Engineer: This site on ferrous iron transport protein A from Acetobacteraceae mixes exposed strand backbone, hydrophobic side chains and charged residues. A nanobody has to cover the greasy parts while giving any polar groups it buries a substitute for water.

The target is: MRLTQLSVASHSVIDHIEPLGPDDVIARRLGELGFVPGEPVRMIAHGPLGGDPVAVEIGFTRFALRQAEADRVILRSDPGERLAAE

The starting nanobody is: EVQLLESGGGEVQPGGSLRLSCAASGFIIDRHAMSWYRQAPGKQREWVSTILVYGPTIYAESVKGRFTISRDNAKNTLYLQMSSLRAEDTAVYYCAKHRSDNGFIVVLEDDGYWGQGTLVTVKP

Folding the sequences together gives this model.
Amino acid sequence: MRLTQLSVASHSVIDHIEPLGPDDVIARRLGELGFVPGEPVRMIAHGPLGGDPVAVEIGFTRFALRQAEADRVILRSDPGERLAAE
Amino acid sequence: EVQLLESGGGEVQPGGSLRLSCAASGFIIDRHAMSWYRQAPGKQREWVSTILVYGPTIYAESVKGRFTISRDNAKNTLYLQMSSLRAEDTAVYYCAKHRSDNGFIVVLEDDGYWGQGTLVTVKP
């Protein structure tokens, strides 16, 4: 699941960053900002075009991302998947 | 020197409207992501809205559909049009300039340049 698919107020965990190509500066910048495997992330807001831009929260820091930048972020299965299995 | 001067605050009845202005100097407003924040008495500062360099806007869910962020590049001024105001909108509103990441990734809490704020009071 990509970050842009996360519903407002929902949370998930980052699985990895998917670069668009070799030496993707944006993908590297995301990692530097804390978009790293295992990091919890929460969707705060969607922009008017169905997730462009989005606002997300990691820890106490909030970020505004355009869709192309947010689409690089791949999410893990979250606790909701485990709850559904019960 | 970067300066941000907010204005347009005041008292308003519930359901009313106000337009806040943020006159910017020391930088060109359309080359940076710009935001509005607010802080109610005794609460932490809350993000309200952001406008990105190329014009896309985004809002906190609590104000979405009621507030509109915009800018006038010729006047180097940021605006927040507020409508359908509620008591919970009472706060000091701050304009903020973000570091430029060319508008692709904006750290909303990395806003080292804030104005002094303008008080909005929505009577209960």

Analyst: All structures and binding outcomes here are computed, and none is measured. Numbering is sequential along each chain and follows no antibody scheme. Each variant is compared with its parent, the best design so far.

Engineer: What does E109A do in the binder's CDR3?

Analyst: It is predicted to impair binding. Glu109 forms a salt bridge with target Arg62 and hydrogen-bonds to its backbone. Alanine's methyl group can do neither, a plausible cause, though the variant has no reliable pose to inspect.

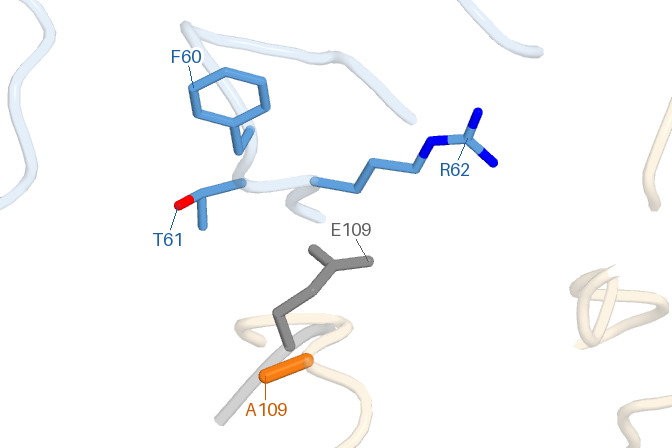
E109A beside target Phe60, Thr61 and Arg62, with the old side chain gray, the new orange and the target's residues blue. In every panel, a dashed line is a polar contact in that particular model; the text goes by what most predictions agree on, which may be fewer bonds.

Engineer: And L52D in CDR2 with L108W in CDR3?

Analyst: That is a far poorer predicted binder, with uncertain placement. In the parent, Leu52 rests against target Pro53 and Arg66, and Leu108 against target Arg62 and Phe63. Either the new charge or the new bulk could be responsible.

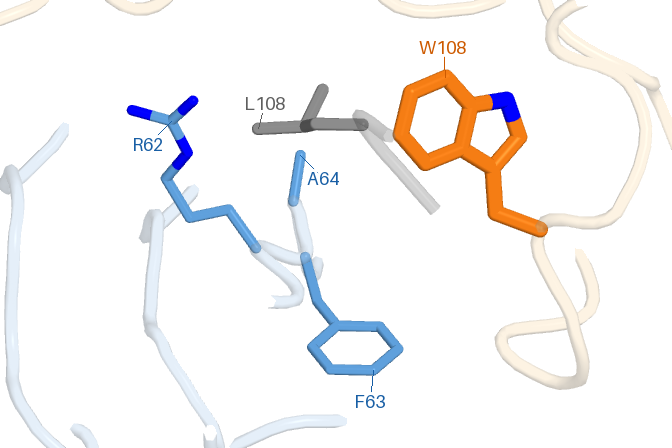
L108W laid onto the parent's pose, near target Arg62, Phe63 and Ala64.

Engineer: What about N102D in CDR3?

Analyst: It is expected to enhance affinity greatly. Asn102 has no consistent partner, whereas the similarly sized aspartate forms a salt bridge with Arg29 on a target helix. The added charge probably explains the gain, and this variant becomes the parent.

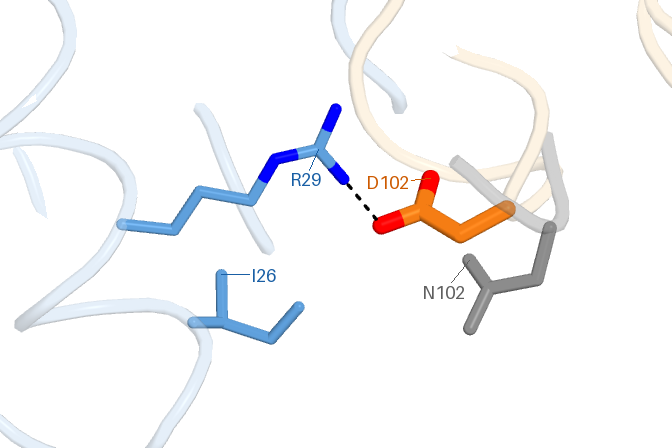
N102D near target Ile26 and Arg29.

Engineer: How does V107L, in the same loop, fare?

Analyst: It is predicted to be very harmful. Both side chains contact target Phe63, but binder Ile105 trades target Glu69 for Leu33. Leucine is longer and lacks valine's strand-favoring beta branch, so it may shift the loop.

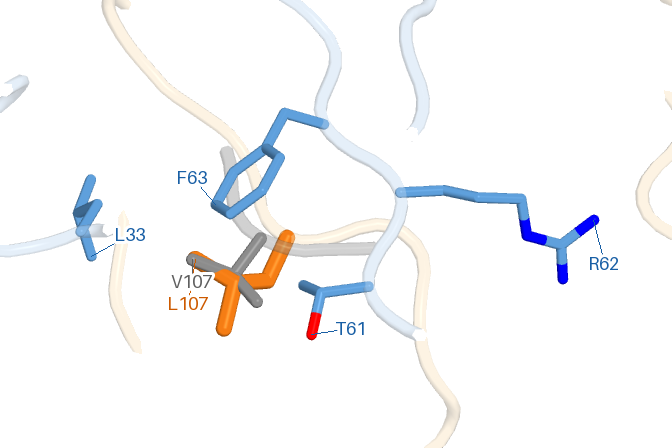
V107L among target Leu33, Arg62 and Phe63.

Engineer: Suppose P56V in CDR2 accompanies F104I in CDR3.

Analyst: Affinity is expected to be sharply reduced. Val56 keeps proline's contacts with target Pro53 and Arg66. Ile104 touches target Ile26 and Glu69 but loses Phe104's packing and backbone hydrogen bond with Arg66. That loss may matter, although neither mutation is isolated.

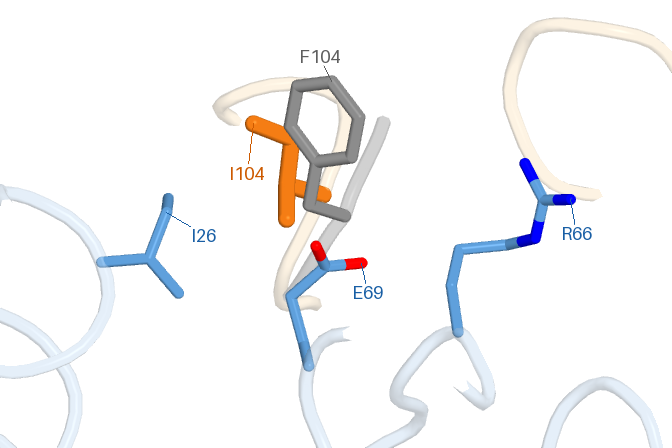
F104I with target Ile26, Arg66 and Glu69.

Engineer: What about the neighbors F104W and I105D?

Analyst: Together they are predicted to impair binding severely, and no dependable pose emerges. Binder Ile105 normally nestles against target Leu30 and Leu65, where burying a carboxylate should be costly. The larger ring at 104 could also contribute.

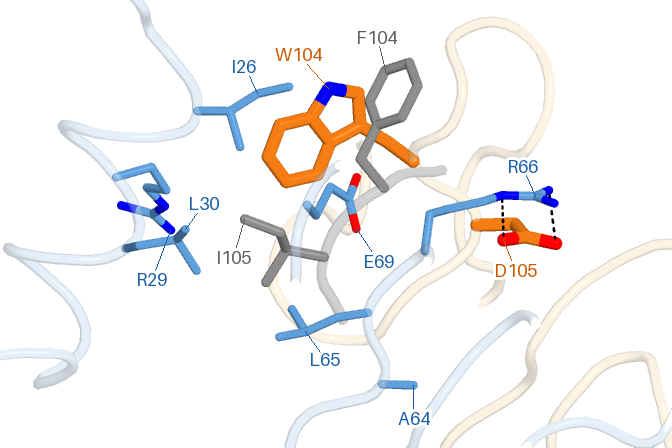
F104W and I105D facing target Leu30, Leu65, Arg66 and Glu69.

Engineer: And L108W alone?

Analyst: It makes a much poorer predicted binder, without a settled pose. Leu108 pairs its backbone with target Arg62 while touching Phe63, and an indole may not fit that arrangement. This mutation could account for the earlier result with L52D, whose own effect remains unknown.

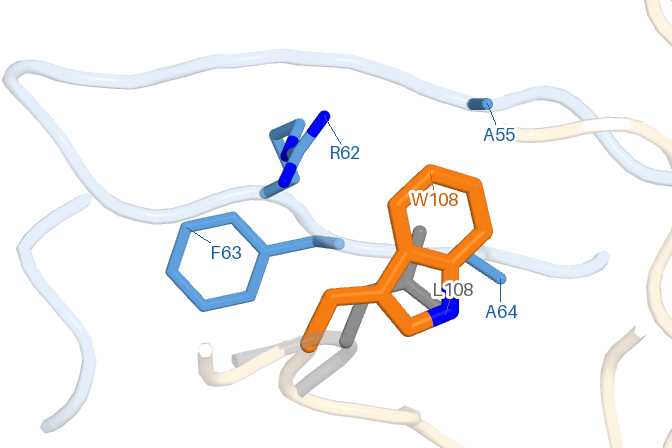
L108W beside target Ala55, Arg62, Phe63 and Ala64.

Engineer: What happens with I105V and V107Y?

Analyst: The pair is predicted to be highly harmful. Valine shortens the side chain reaching target Leu30 and Leu65, while tyrosine adds bulk beside target Phe63. A gap or crowding is plausible, but there is no trustworthy pose to show either.

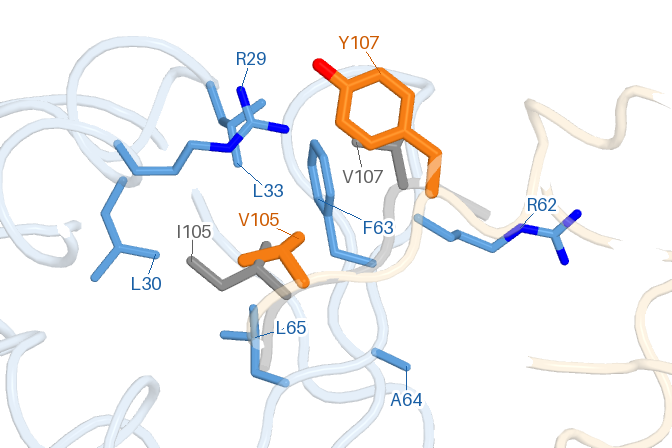
I105V and V107Y near target Leu30, Leu33, Phe63 and Leu65.

Engineer: Back in CDR2, what does P56G do?

Analyst: It is predicted to improve binding and is carried forward. Glycine gives up proline's contact with target Arg66 and only grazes Pro53. However, binder Tyr54 now hydrogen-bonds to target Asp52 and lies against Arg66. A more flexible backbone may let the tyrosine settle there.

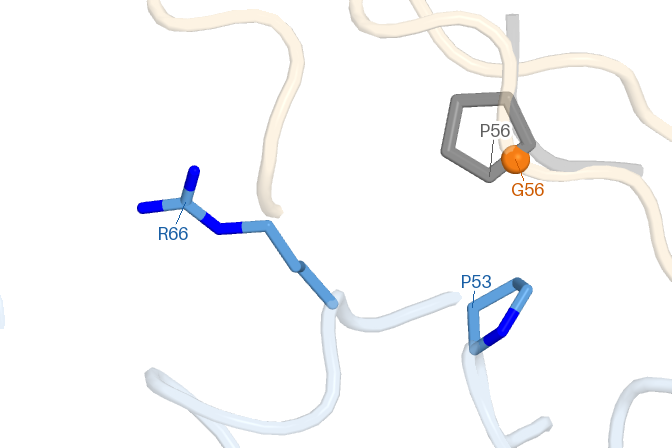
P56G beside target Pro53 and Arg66.

Engineer: How about Y54F with I105L?

Analyst: They are expected to reduce affinity greatly. Phe54 keeps the ring's packing but lacks the hydroxyl that bonds to target Asp52. Leu105 retains target Leu65 but exchanges Leu30 and Glu69 for Leu33. Both conservative changes alter contacts, so the blame cannot be assigned.

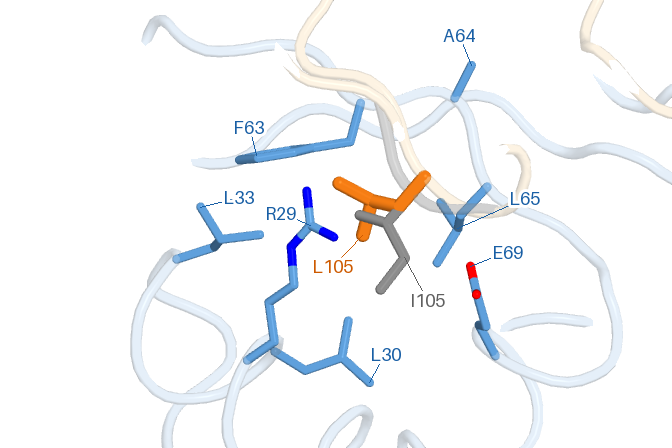
I105L among target Leu30, Leu33, Leu65 and Glu69.

Engineer: And V106Q in CDR3?

Analyst: This is a far poorer predicted binder. The backbone hydrogen bond to target Ala64 survives, but binder Phe104 loses its hold on target Arg66, and framework Trp47 leaves target Ala55. Valine may support a strand shape that positions other contacts.

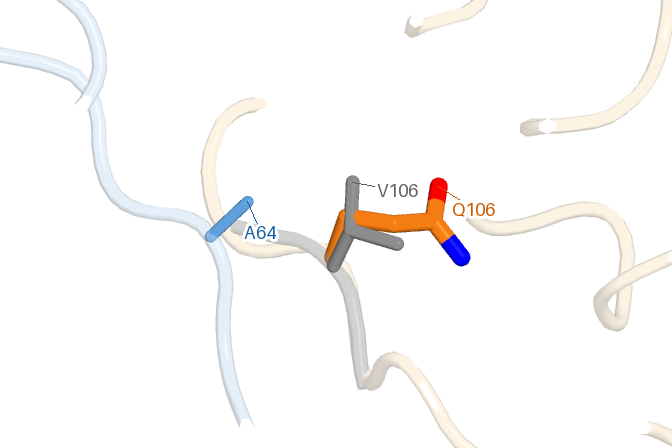
V106Q beside target Ala64.

Engineer: What comes of Y54V plus E109K?

Analyst: Binding is predicted to be strongly impaired. Val54 loses target Asp52 and scarcely reaches Arg66. Lys109 bonds to the backbone of target Phe60, replacing glutamate's interactions with Thr61 and Arg62. Repulsion from Arg62 and loss of the tyrosine may both count.

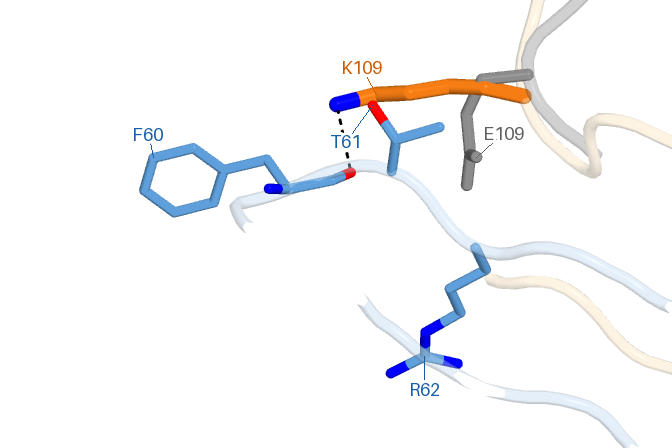
E109K near target Phe60, Thr61 and Arg62.

Engineer: And Y59F in CDR2 with D102Y?

Analyst: The combination is predicted to be harmful. Either ring at 59 just brushes target Ala45. Tyr102 lies against target Ile26 and Arg29 but forfeits the salt bridge, making it the likelier cause, though unproven.

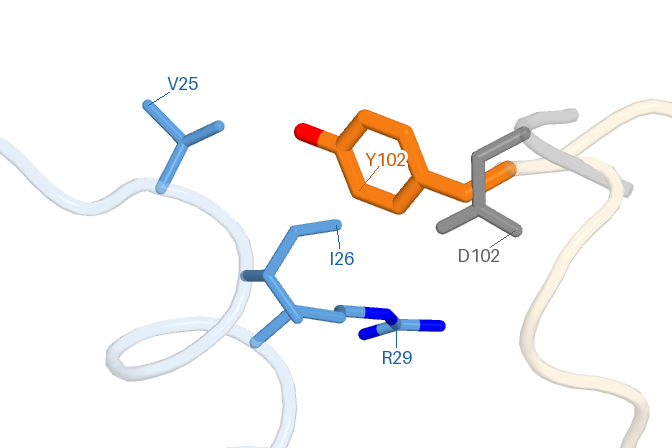
D102Y with target Val25, Ile26 and Arg29.

Engineer: What does Y54S do?

Analyst: It is expected to reduce affinity. Serine has a hydroxyl but seems too short to reach target Asp52, and it hardly meets Arg66. Binder Phe104 also loses its backbone bond to that arginine.

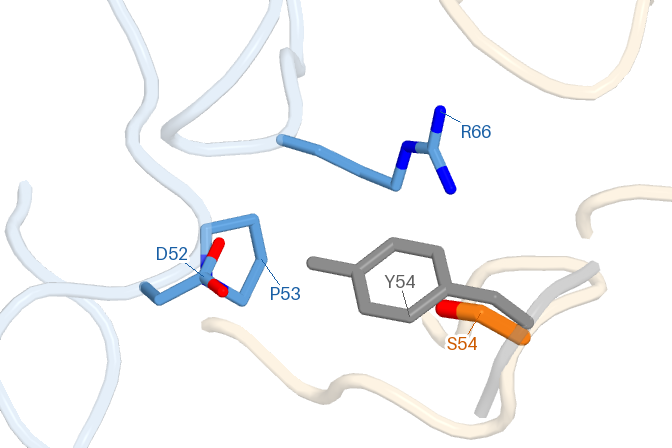
Y54S near target Asp52, Pro53 and Arg66.

Engineer: How does G56W compare?

Analyst: It is a poorer predicted binder. Tryptophan covers target Asp52, Pro53 and Arg66, much more than glycine does, but binder Tyr54 loses its hydrogen bond and its Arg66 contact. The indole appears to displace a more useful neighbor.

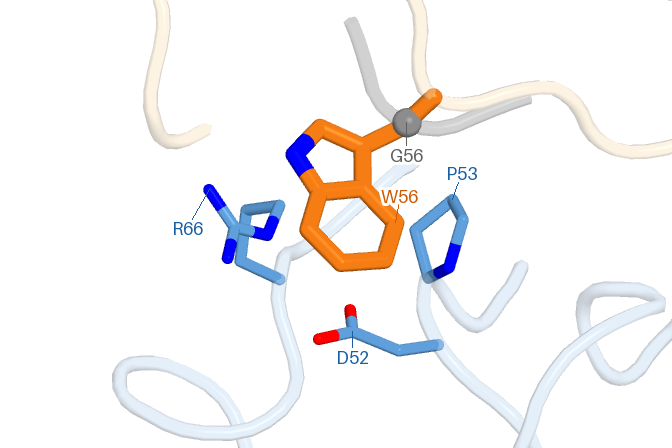
G56W against target Asp52, Pro53 and Arg66.

Engineer: And D102M?

Analyst: It is predicted to impair binding. Like tyrosine, methionine replaces the salt bridge with packing against target Ile26 and Arg29. Taken with asparagine, these results suggest that negative charge is worth more here than added surface.

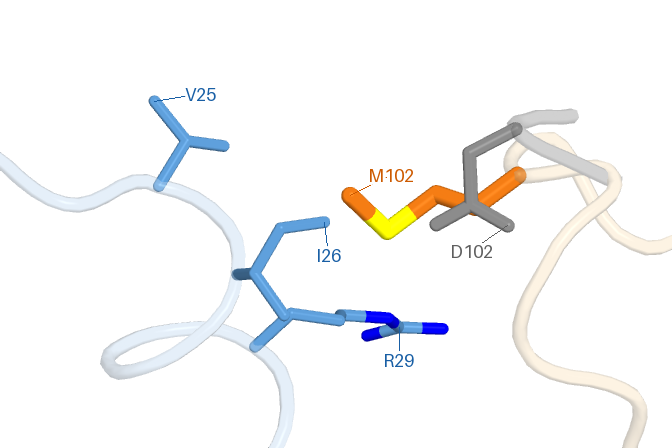
D102M beside target Val25, Ile26 and Arg29.

Engineer: What about S100Y and F104N, both in CDR3?

Analyst: The pair is predicted to be helpful, and both join the parent. Ser100 only skims target Arg29, whereas Tyr100 hydrogen-bonds to it and packs against it and Leu33. Asn104 preserves phenylalanine's backbone bond to target Arg66 and its contacts with Arg66 and Glu69. Binder Tyr54 gains a bond to the backbone of target Asp52, while binder Asp102 loses its salt bridge. Neither mutation can be credited alone.

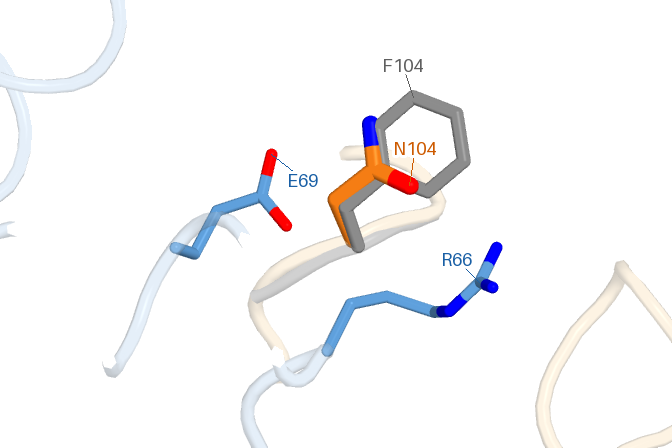
F104N with target Arg66 and Glu69.

Engineer: What does Y54S do in this parent?

Analyst: Again it is expected to reduce affinity. Serine contacts target Arg66, but the hydrogen bonds to target Asp52 vanish, suggesting that tyrosine's reach still matters.

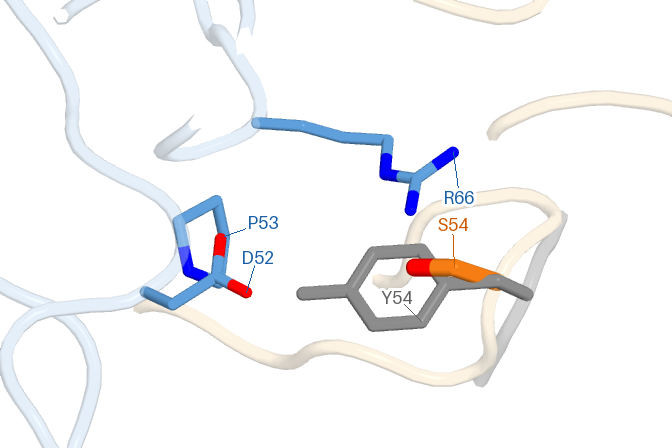
Y54S beside target Asp52, Pro53 and Arg66.

Engineer: Which design ranks highest overall?

Analyst: The one carrying P56G, S100Y, N102D and F104N, a far better predicted binder than the start.

Its sequence is: EVQLLESGGGEVQPGGSLRLSCAASGFIIDRHAMSWYRQAPGKQREWVSTILVYGGTIYAESVKGRFTISRDNAKNTLYLQMSSLRAEDTAVYYCAKHRYDDGNIVVLEDDGYWGQGTLVTVKP

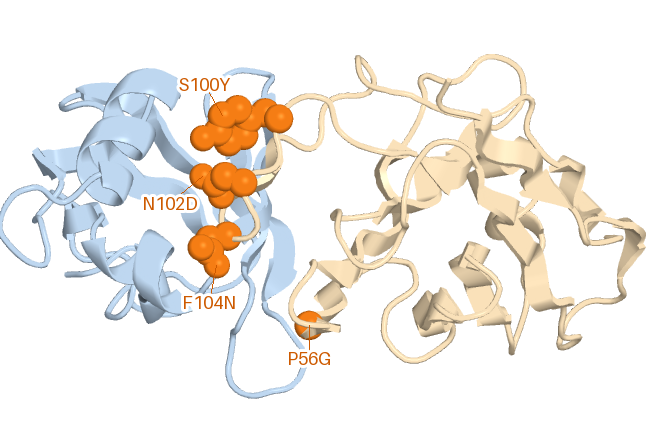
The final complex, with the target pale blue, the binder pale orange and side chains that differ from the start as orange spheres.

Engineer: So what does this target want from a binder?

Analyst: The predictions favor a CDR3 whose backbone at 104, 106 and 108 pairs with target Arg66, Ala64 and Arg62. That stretch prefers closely fitted aliphatic side chains: Ile105, Val106, Val107 and Leu108. Around it, they favor Glu109 near target Arg62, and Tyr100 and Asp102 near target Arg29, although neither acid shows a salt bridge in the final model. Position 104 need not be aromatic, at least alongside Tyr100.

In CDR2, they favor Tyr54 reaching target Asp52, with glycine at 56 leaving it room. Binder Trp47, Leu52 and Ile58 supply hydrophobic packing, though no variant tests them individually. The changes to avoid are extra bulk or polarity across 105 to 108, removing the acids, shortening Tyr54, and adding contacts that displace existing hydrogen bonds.